The binder covered a patch of RaiA, a ribosome-associated translation inhibitor from a Marinimicrobia bacterium, made up of an acidic helix, the loop leading into it and the start of a neighbouring helix.

Target sequence: MNINFTARHFRAPDDLRDYAKDAVVRFEKHFDRIDQCEIVMLHENSVFMTEINLHIPQHDLYAKSSSPNGFKSIQGCIDKISSQIVKIVDQWKKHR

Starting antibody Fv: VH: EVQLQQSGAELVKPGASVKLSCTASGFTSANNFVHWVKQRPEKGLEWIGRINLNTGKAKYDPKFQDKATITADTSSNTAYLQLSSLTSEDTAVYYCAGLHDFYIGYWGQGTTLTVSS VL: DIQMTQSPASLSASVGETVTITCRASGNVYNNLAWYQQKQGKSPQLLVYNANLRFDGVPSRFSGSGSGTQYSLKINSLQPEDFGSYYCQHSSESSRTFGGGTKLEIK

The predicted pose of the binder on its target:
């Protein structure tokens, strides 16, 4: 999986970047292959906004989340994508 | 909130190794890093490194790469700092710490290490 | 690697005075800067993060300012409990460098 992390209007420390990458890597347990993941963080007016695009075969999953805490803005996106994954996995169980 | 409890003081001989512990509580699922900081009275605060308690992945300041080993036990939310080949330069107080946002914000009480011949 | 130069190294002031402590970074730290207070025999405590945000429970007499390579901590109307050591720290690189510290003594 190719992971691209972009920070705008701030310099992301290694802890924040590593947290995001490690969180996204855990999605691989649900799929044979993840093609690409794009993580964009913006910091304005003391608020972080994170967007995550996860590209897997036949699906593009997207989430956006904001928080004054950079880690929580990432986690908000992770939670939303995890919910979308549950729906995809449940659909596969119904067709099997 | 976040609390960090450190192991007790250590008195050790030069050339030995020591393993210090730090048990964390009150961490959220979004932020499970433990940082280690060294303090000698005349040298101020020095960042040693940190570990992600969820993944066990550690990173170090280059100055400590060959001195320190940071590990974790995720089942007990405990981080460890191992210091090898001890010298008098390793005599210090060692703090573990948790983050507020990207910043060290919650400190343990410190562990005094004395290396004495 | 970014180096932090903190000044002054020591400072004496009276209760009620206003003091300013400065940190200069060898490169831009993009407001990824914190200030810590350490009282004798105690762990450090976070005062200010993101250059100018006060941590919970920190009195309003503490204020941080600056940008780029120059940052300051201002303490208005010093109280007896404010004596101790003060440190800045950047978190804009993979390593986290502290300033050399300022020892504040109350007359």
């Amino acid at each position: 999986m190719n992971i691209n992390f972009t920070a705008r209007h701030f310099r992301a420390p290694d802890d924040l970047r590593d947290y995001a990458k490690d969180a996204v890597v855990r999605f691989e347990k649900h799929f044979d292959r993840i093609d690409q993941c794009e993580i964009v963080m913006l910091h304005e007016n003391s608020v972080f906004m994170t967007e995550i695009n996860l590209h897997i075969p036949q699906h593009d999953l997207y989430a956006k989340s904001s928080s004054p805490n950079g880690f929580k803005s990432i986690q908000g996106c992770i939670d939303k994508i995890s919910s979308q994954i549950v729906k995809i996995v449940d659909q596969w169980k119904k067709h099997r | 909130e976040v609390q960090l409890q450190q192991s007790g003081a250590e008195l050790v001989k030069p050339g030995a190794s020591v393993k210090l512990s730090c048990t964390a509580s009150g961490f959220t699922s979004a932020n499970n890093f433990v940082h280690w900081v060294k303090q000698r009275p005349e040298k101020g605060l020095e960042w040693i490194g940190r570990i992600n308690l969820n993944t066990g992945k550690a990173k170090y300041d280059p100055k400590f790469q060959d001195k320190a080993t940071i590990t974790a036990d995720t089942s007990s939310n405990t981080a460890y700092l191992q210091l090898s080949s001890l010298t008098s330069e390793d005599t210090a107080v060692y703090y573990c710490a948790g983050l507020h946002d990207f910043y060290i914000g919650y400190w343990g009480q410190g562990t005094t290490l004395t290396v004495s011949s | 690697d970014i180096q932090m130069t903190q000044s002054p190294a020591s400072l004496s002031a009276s209760v009620g005075e206003t003091v300013t402590i400065t940190c200069r970074a060898s490169g831009n730290v993009y407001n990824n800067l914190a200030w810590y207070q350490q009282k004798q025999g105690k762990s450090p405590q976070l005062l200010v993060y993101n250059a100018n945000l006060r941590f919970d429970g920190v009195p309003s007499r503490f204020s941080g300012s600056g940008s780029g390579t120059q940052y300051s901590l201002k303490i208005n109307s010093l109280q007896p409990e404010d004596f101790g050591s003060y440190y800045c720290q950047h978190s804009s690189e993979s390593s986290r460098t502290f300033g050399g510290g300022t020892k504040l003594e109350i007359k």

All structures and binding outcomes here were computed, and none was measured in the lab. Binder residues are marked HC (heavy chain) or LC (light chain) and numbered sequentially along each chain; unmarked residues belong to the target. The starting design was the first running best.

## Mutant 1: HC 99, LC 93

The sequence containing HC L99->E and LC E93->P was predicted to bind far more loosely. No reliable pose emerged, so the new contacts were unknown. HC L99 had rested against D15 and F71, where a glutamate might be repelled by the aspartate, and proline could not keep the salt bridge from LC E93 to R11.

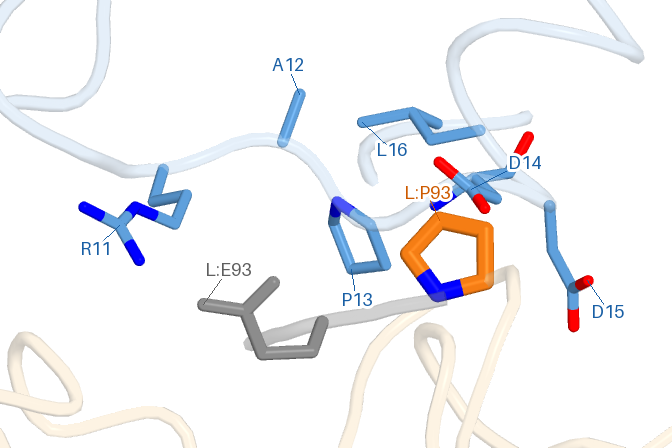
LC E93->P, overlaid on the earlier pose near R11 to L16, with the old side chain gray, the new one orange and the target blue. Only one of the repeated predictions is pictured each time, with dashes for its possible hydrogen bonds; the text counts only contacts that most of the models share.

## Mutant 2: HC 30, LC 32

For HC A30->L with LC N32->Q, the computed outcome was a gain, and this became the running best. In CDR-H1, alanine had touched F71 and K72, while the longer leucine lay against K72 and Q75. In CDR-L1, glutamine kept the hydrogen bond to the R11 backbone and added packing on F10 and R11. Longer reach may have helped at either site.

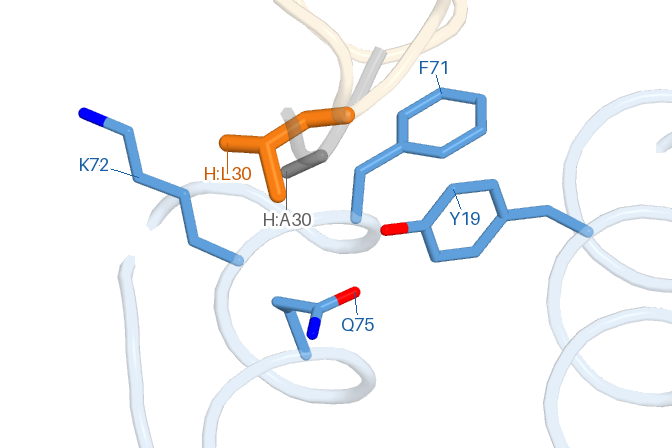
HC A30->L beside Y19, F71, K72 and Q75.

## Mutant 3: HC 101

Relative to the running best, HC D101->T made a far poorer predicted binder. The CDR-H3 aspartate had packed against N69 and hydrogen-bonded to the G70 backbone, whereas threonine only grazed F71. Its branched side chain probably could not place a polar group at the start of that helix.

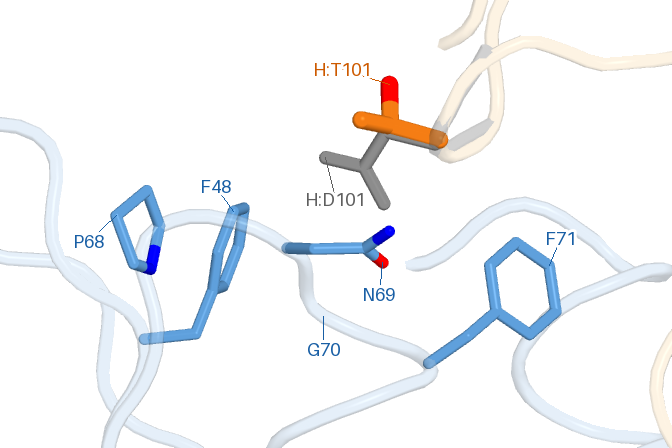
HC D101->T near P68, N69, G70 and F71.

## Mutant 4: HC 33, HC 99

Between the running best and the mutant with HC F33->L and HC L99->F, the predictions favored the running best by a wide margin. Both original residues had contacted D15 and F71, and the mutant could not be placed with confidence. The swap preserved hydrophobicity, which suggested that shape mattered here.

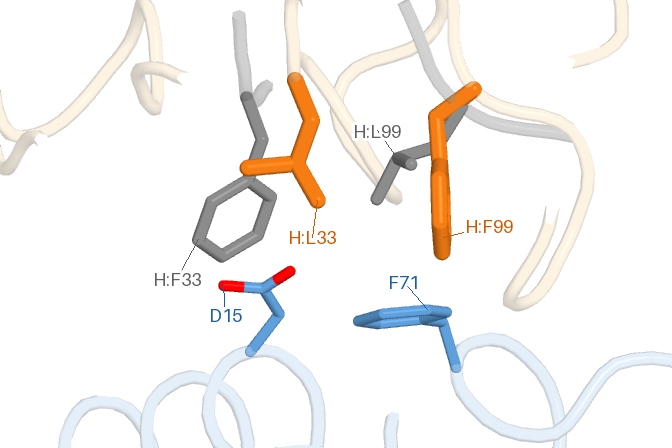
HC F33->L and HC L99->F beside D15 and F71.

## Mutant 5: HC 59, HC 99, LC 94

Taking on HC K59->R, HC L99->S and LC S94->D brought a large predicted loss. Arginine kept the lysine's salt bridges to D14 and D18, but serine gave up the leucine's packing on D15 and F71. LC D94 hydrogen-bonded to the backbone of D14, which serine had only brushed, yet set two negative charges close together. Lost packing and repulsion were both plausible causes.

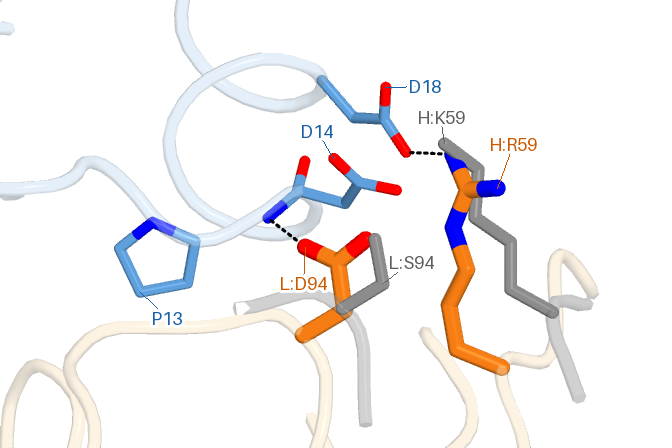
HC K59->R and LC S94->D near P13, D14 and D18.

## Mutant 6: HC 54

With HC N54->R, the binder was expected to bind more strongly, and the replacement was carried forward. The CDR-H2 asparagine had made no lasting contact. Arginine formed a salt bridge with D22 and lay against R26, apparently gaining enough to offset that nearby positive charge. HC K57 lost its own bridge to D22, while HC R50 gained one to D14.

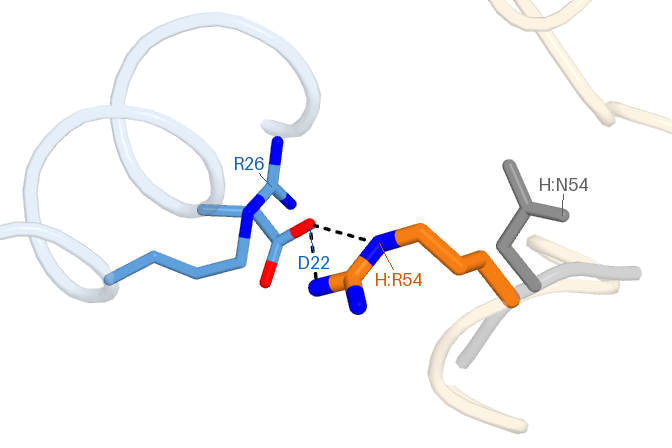
HC N54->R beside D22 and R26.

## Mutant 7: HC 50

The sequence containing HC R50->G bound more loosely in the prediction. Glycine had no side chain to maintain the arginine's salt bridges with D14 and D18. The bridge from HC R54 to D22 also disappeared, suggesting that HC R50 helped seat the loop along the acidic helix.

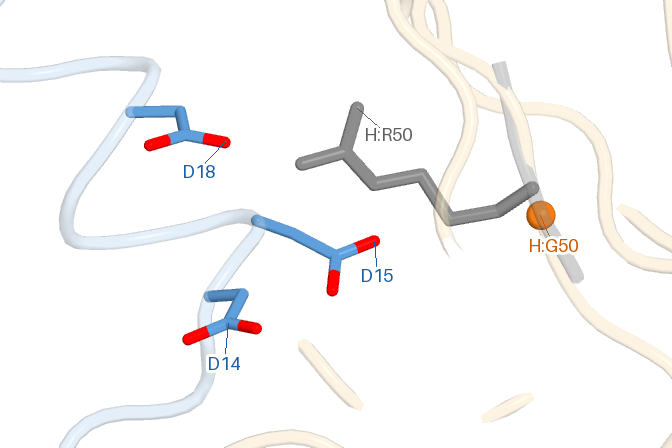
HC R50->G near D14, D15 and D18.

## Mutant 8: HC 30, HC 52, LC 50

The modelled outcome for HC L30->P, HC N52->T and LC N50->F was a large loss. Proline kept F71 and reached Y19, but left K72 and Q75. Threonine lost the asparagine's faint contact with D18. Phenylalanine turned a glancing approach to H43 and S46 into packing on H43 and F48. That evidently did not compensate, perhaps because HC R50 and HC R54 lost their bridges to D14 and D22.

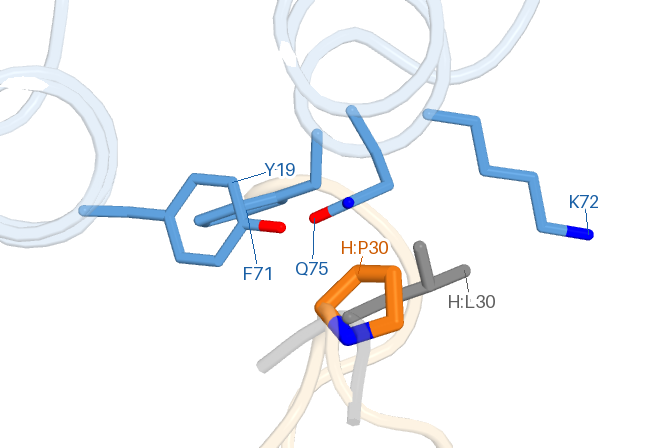
HC L30->P beside Y19, F71, K72 and Q75.

## Mutant 9: HC 31, LC 91

HC N31->R with LC S91->Y made the design a much poorer binder in the model. Neither residue at HC 31 engaged the target, and tyrosine, like serine, only skimmed P13. These contacts did not explain the drop, although elsewhere HC F33 lost D18 and Y19, and HC R50 lost D14.

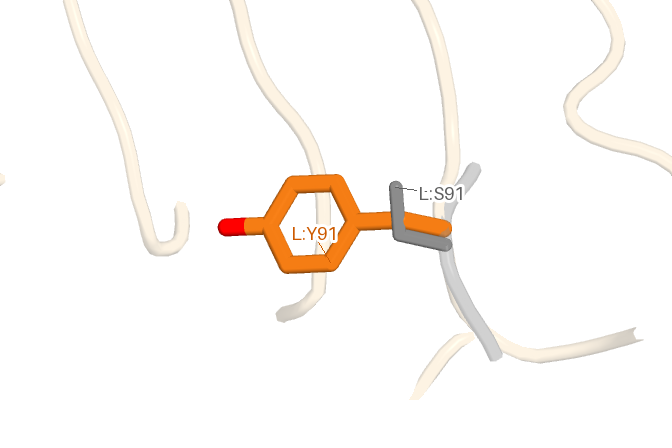
LC S91->Y, with no target residue close enough to be drawn.

## Mutant 10: HC 50, LC 91, LC 96

Of the running best and the mutant carrying HC R50->V, LC S91->V and LC R96->Y, the better predicted binder was the running best. LC V91 packed more closely on P13 than serine had. However, HC V50 lost the salt bridges to D14 and D18, and LC Y96 lost the one to D15, both making only marginal contact. Removing positive charge opposite these aspartates probably drove the loss.

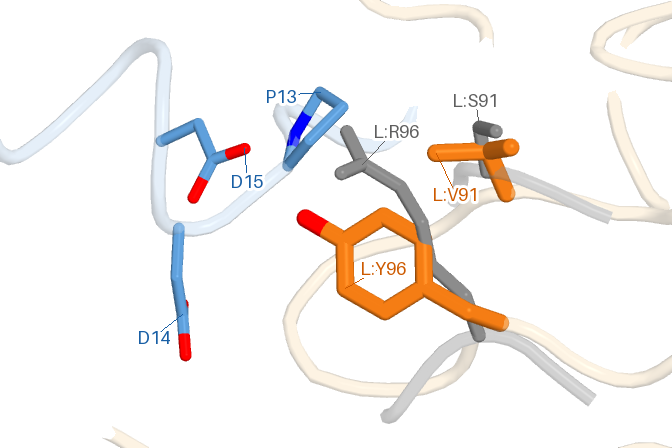
LC R96->Y and LC S91->V near P13, D14 and D15.

## Mutant 11: LC 96

Taking on LC R96->W alone resulted in a predicted loss of binding. The CDR-L3 salt bridge to D15 vanished, and tryptophan found no stable contact in exchange. HC F33 and HC L99 also came off F71. As with tyrosine, an aromatic ring seemed a poor substitute for charge.

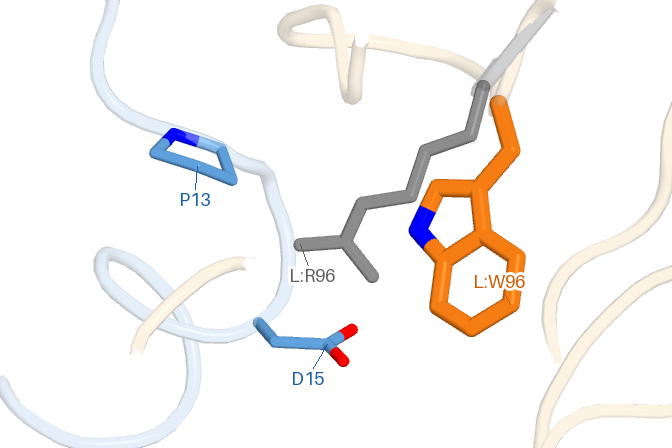
LC R96->W near P13 and D15.

## Mutant 12: HC 30, HC 54, LC 32

With HC L30->P, HC R54->N and LC Q32->N, the binder was expected to bind far less strongly. Proline this time kept the leucine's partners and added Y19, though it may have constrained the loop. HC N54 let go of D22 and R26, with HC K57 taking over D22. LC N32 held the R11 backbone but lost F10. Undoing these earlier replacements probably contributed, so proline could not be singled out.

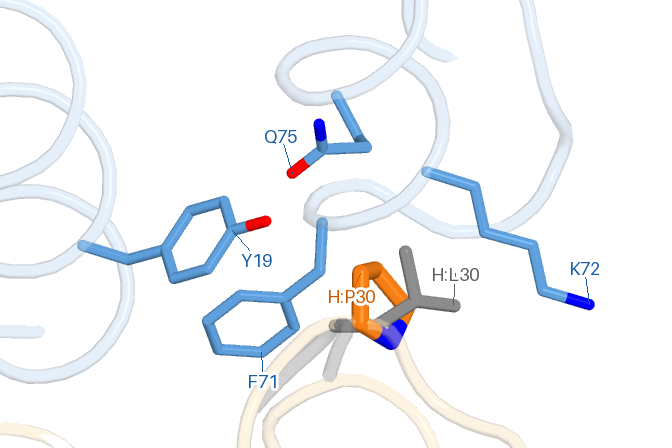
HC L30->P with Y19, F71, K72 and Q75.

## Mutant 13: HC 101, LC 30, LC 92

The sequence containing HC D101->N, LC Y30->L and LC S92->G was predicted to bind more tightly and became the running best. Asparagine kept the contacts with N69 and G70 and added a hydrogen bond to the P68 backbone. Unlike threonine, it preserved the aspartate's shape, and its amide could also donate hydrogen bonds.

Leucine covered F10 and R11 as tyrosine had, while glycine gave up the serine's packing on R11. Nearby, LC E93 moved its salt bridge from R11 to R17 and made a backbone hydrogen bond with D14. No single replacement could be credited.

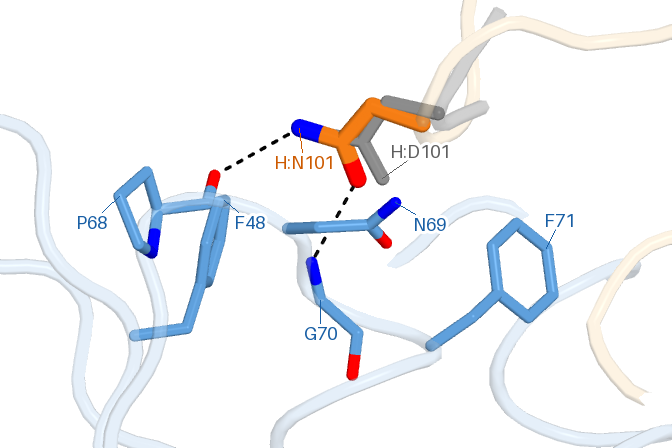
HC D101->N near P68, N69, G70 and F71.

## Mutant 14: HC 32, LC 91, LC 93

For HC N32->D, LC S91->F and LC E93->Q, the computed outcome was a large loss. Aspartate abandoned the asparagine's packing on Y19 and brought negative charge toward the acidic helix. Glutamine hydrogen-bonded to D14 but could only pack against R17, forfeiting the salt bridge. Phenylalanine's closer contact with P13 was apparently not enough to make up for these changes.

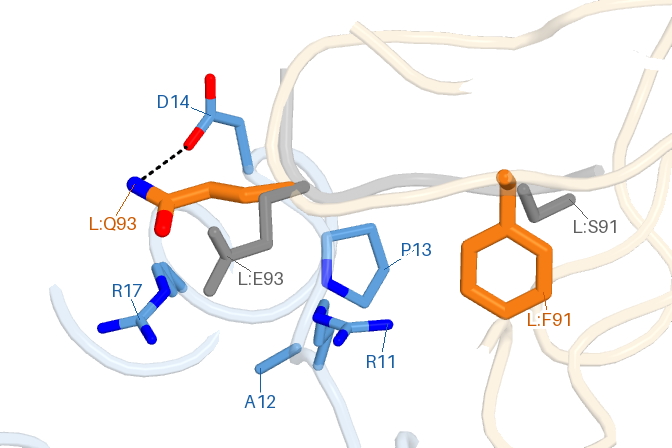
LC E93->Q and LC S91->F near R11, P13, D14 and R17.

## Mutant 15: HC 102

HC F102->I left the design about equivalent in predicted binding, and it was not kept. Isoleucine packed on P13, L16 and F48 just as phenylalanine had, suggesting that this hydrophobic patch did not require a ring.

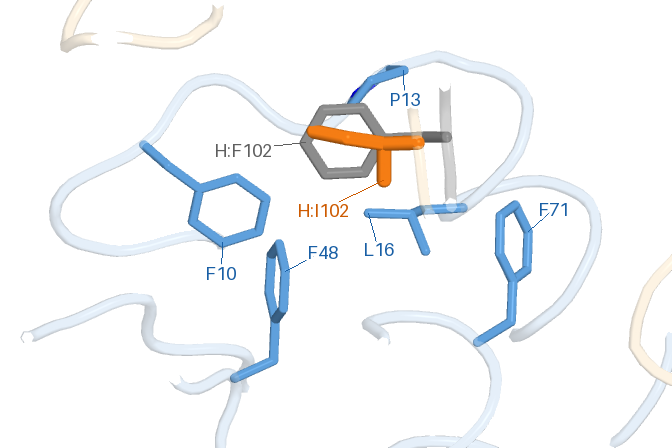
HC F102->I among F10, P13, L16, F48 and F71.

## The overall best

Mutant 13 was the best design, with a confidently modelled interface and far better predicted binding than the start. It carried HC A30->L, HC N54->R, HC D101->N, LC Y30->L, LC N32->Q and LC S92->G.

Final sequence: VH: EVQLQQSGAELVKPGASVKLSCTASGFTSLNNFVHWVKQRPEKGLEWIGRINLRTGKAKYDPKFQDKATITADTSSNTAYLQLSSLTSEDTAVYYCAGLHNFYIGYWGQGTTLTVSS VL: DIQMTQSPASLSASVGETVTITCRASGNVLNQLAWYQQKQGKSPQLLVYNANLRFDGVPSRFSGSGSGTQYSLKINSLQPEDFGSYYCQHSGESSRTFGGGTKLEIK

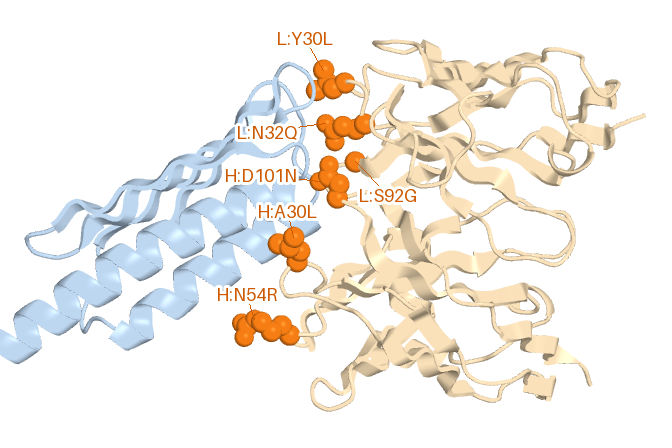
The final complex, with the target pale blue, the binder pale orange and side chains that differ from the start as orange spheres.

Along the acidic helix, the predictions favored positive charge: HC R50 for D14 and D18, LC R96 for D15, and HC R54 for D22. They favored hydrophobic side chains around F71 (HC L30, HC F33 and HC L99) and at HC 102, where phenylalanine and isoleucine served about equally. The P68 to G70 backbone suited asparagine or aspartate at HC 101. The best design also met F10 and R11 with LC L30 and LC Q32, and R17 with the acidic LC E93.

The clearest things to avoid were threonine at HC 101 and the loss of arginine at HC 50 or LC 96. Replacing HC L99, placing proline at HC 30, enlarging LC S91 and adding acids near the acidic helix also accompanied predicted losses, though only ever alongside other replacements.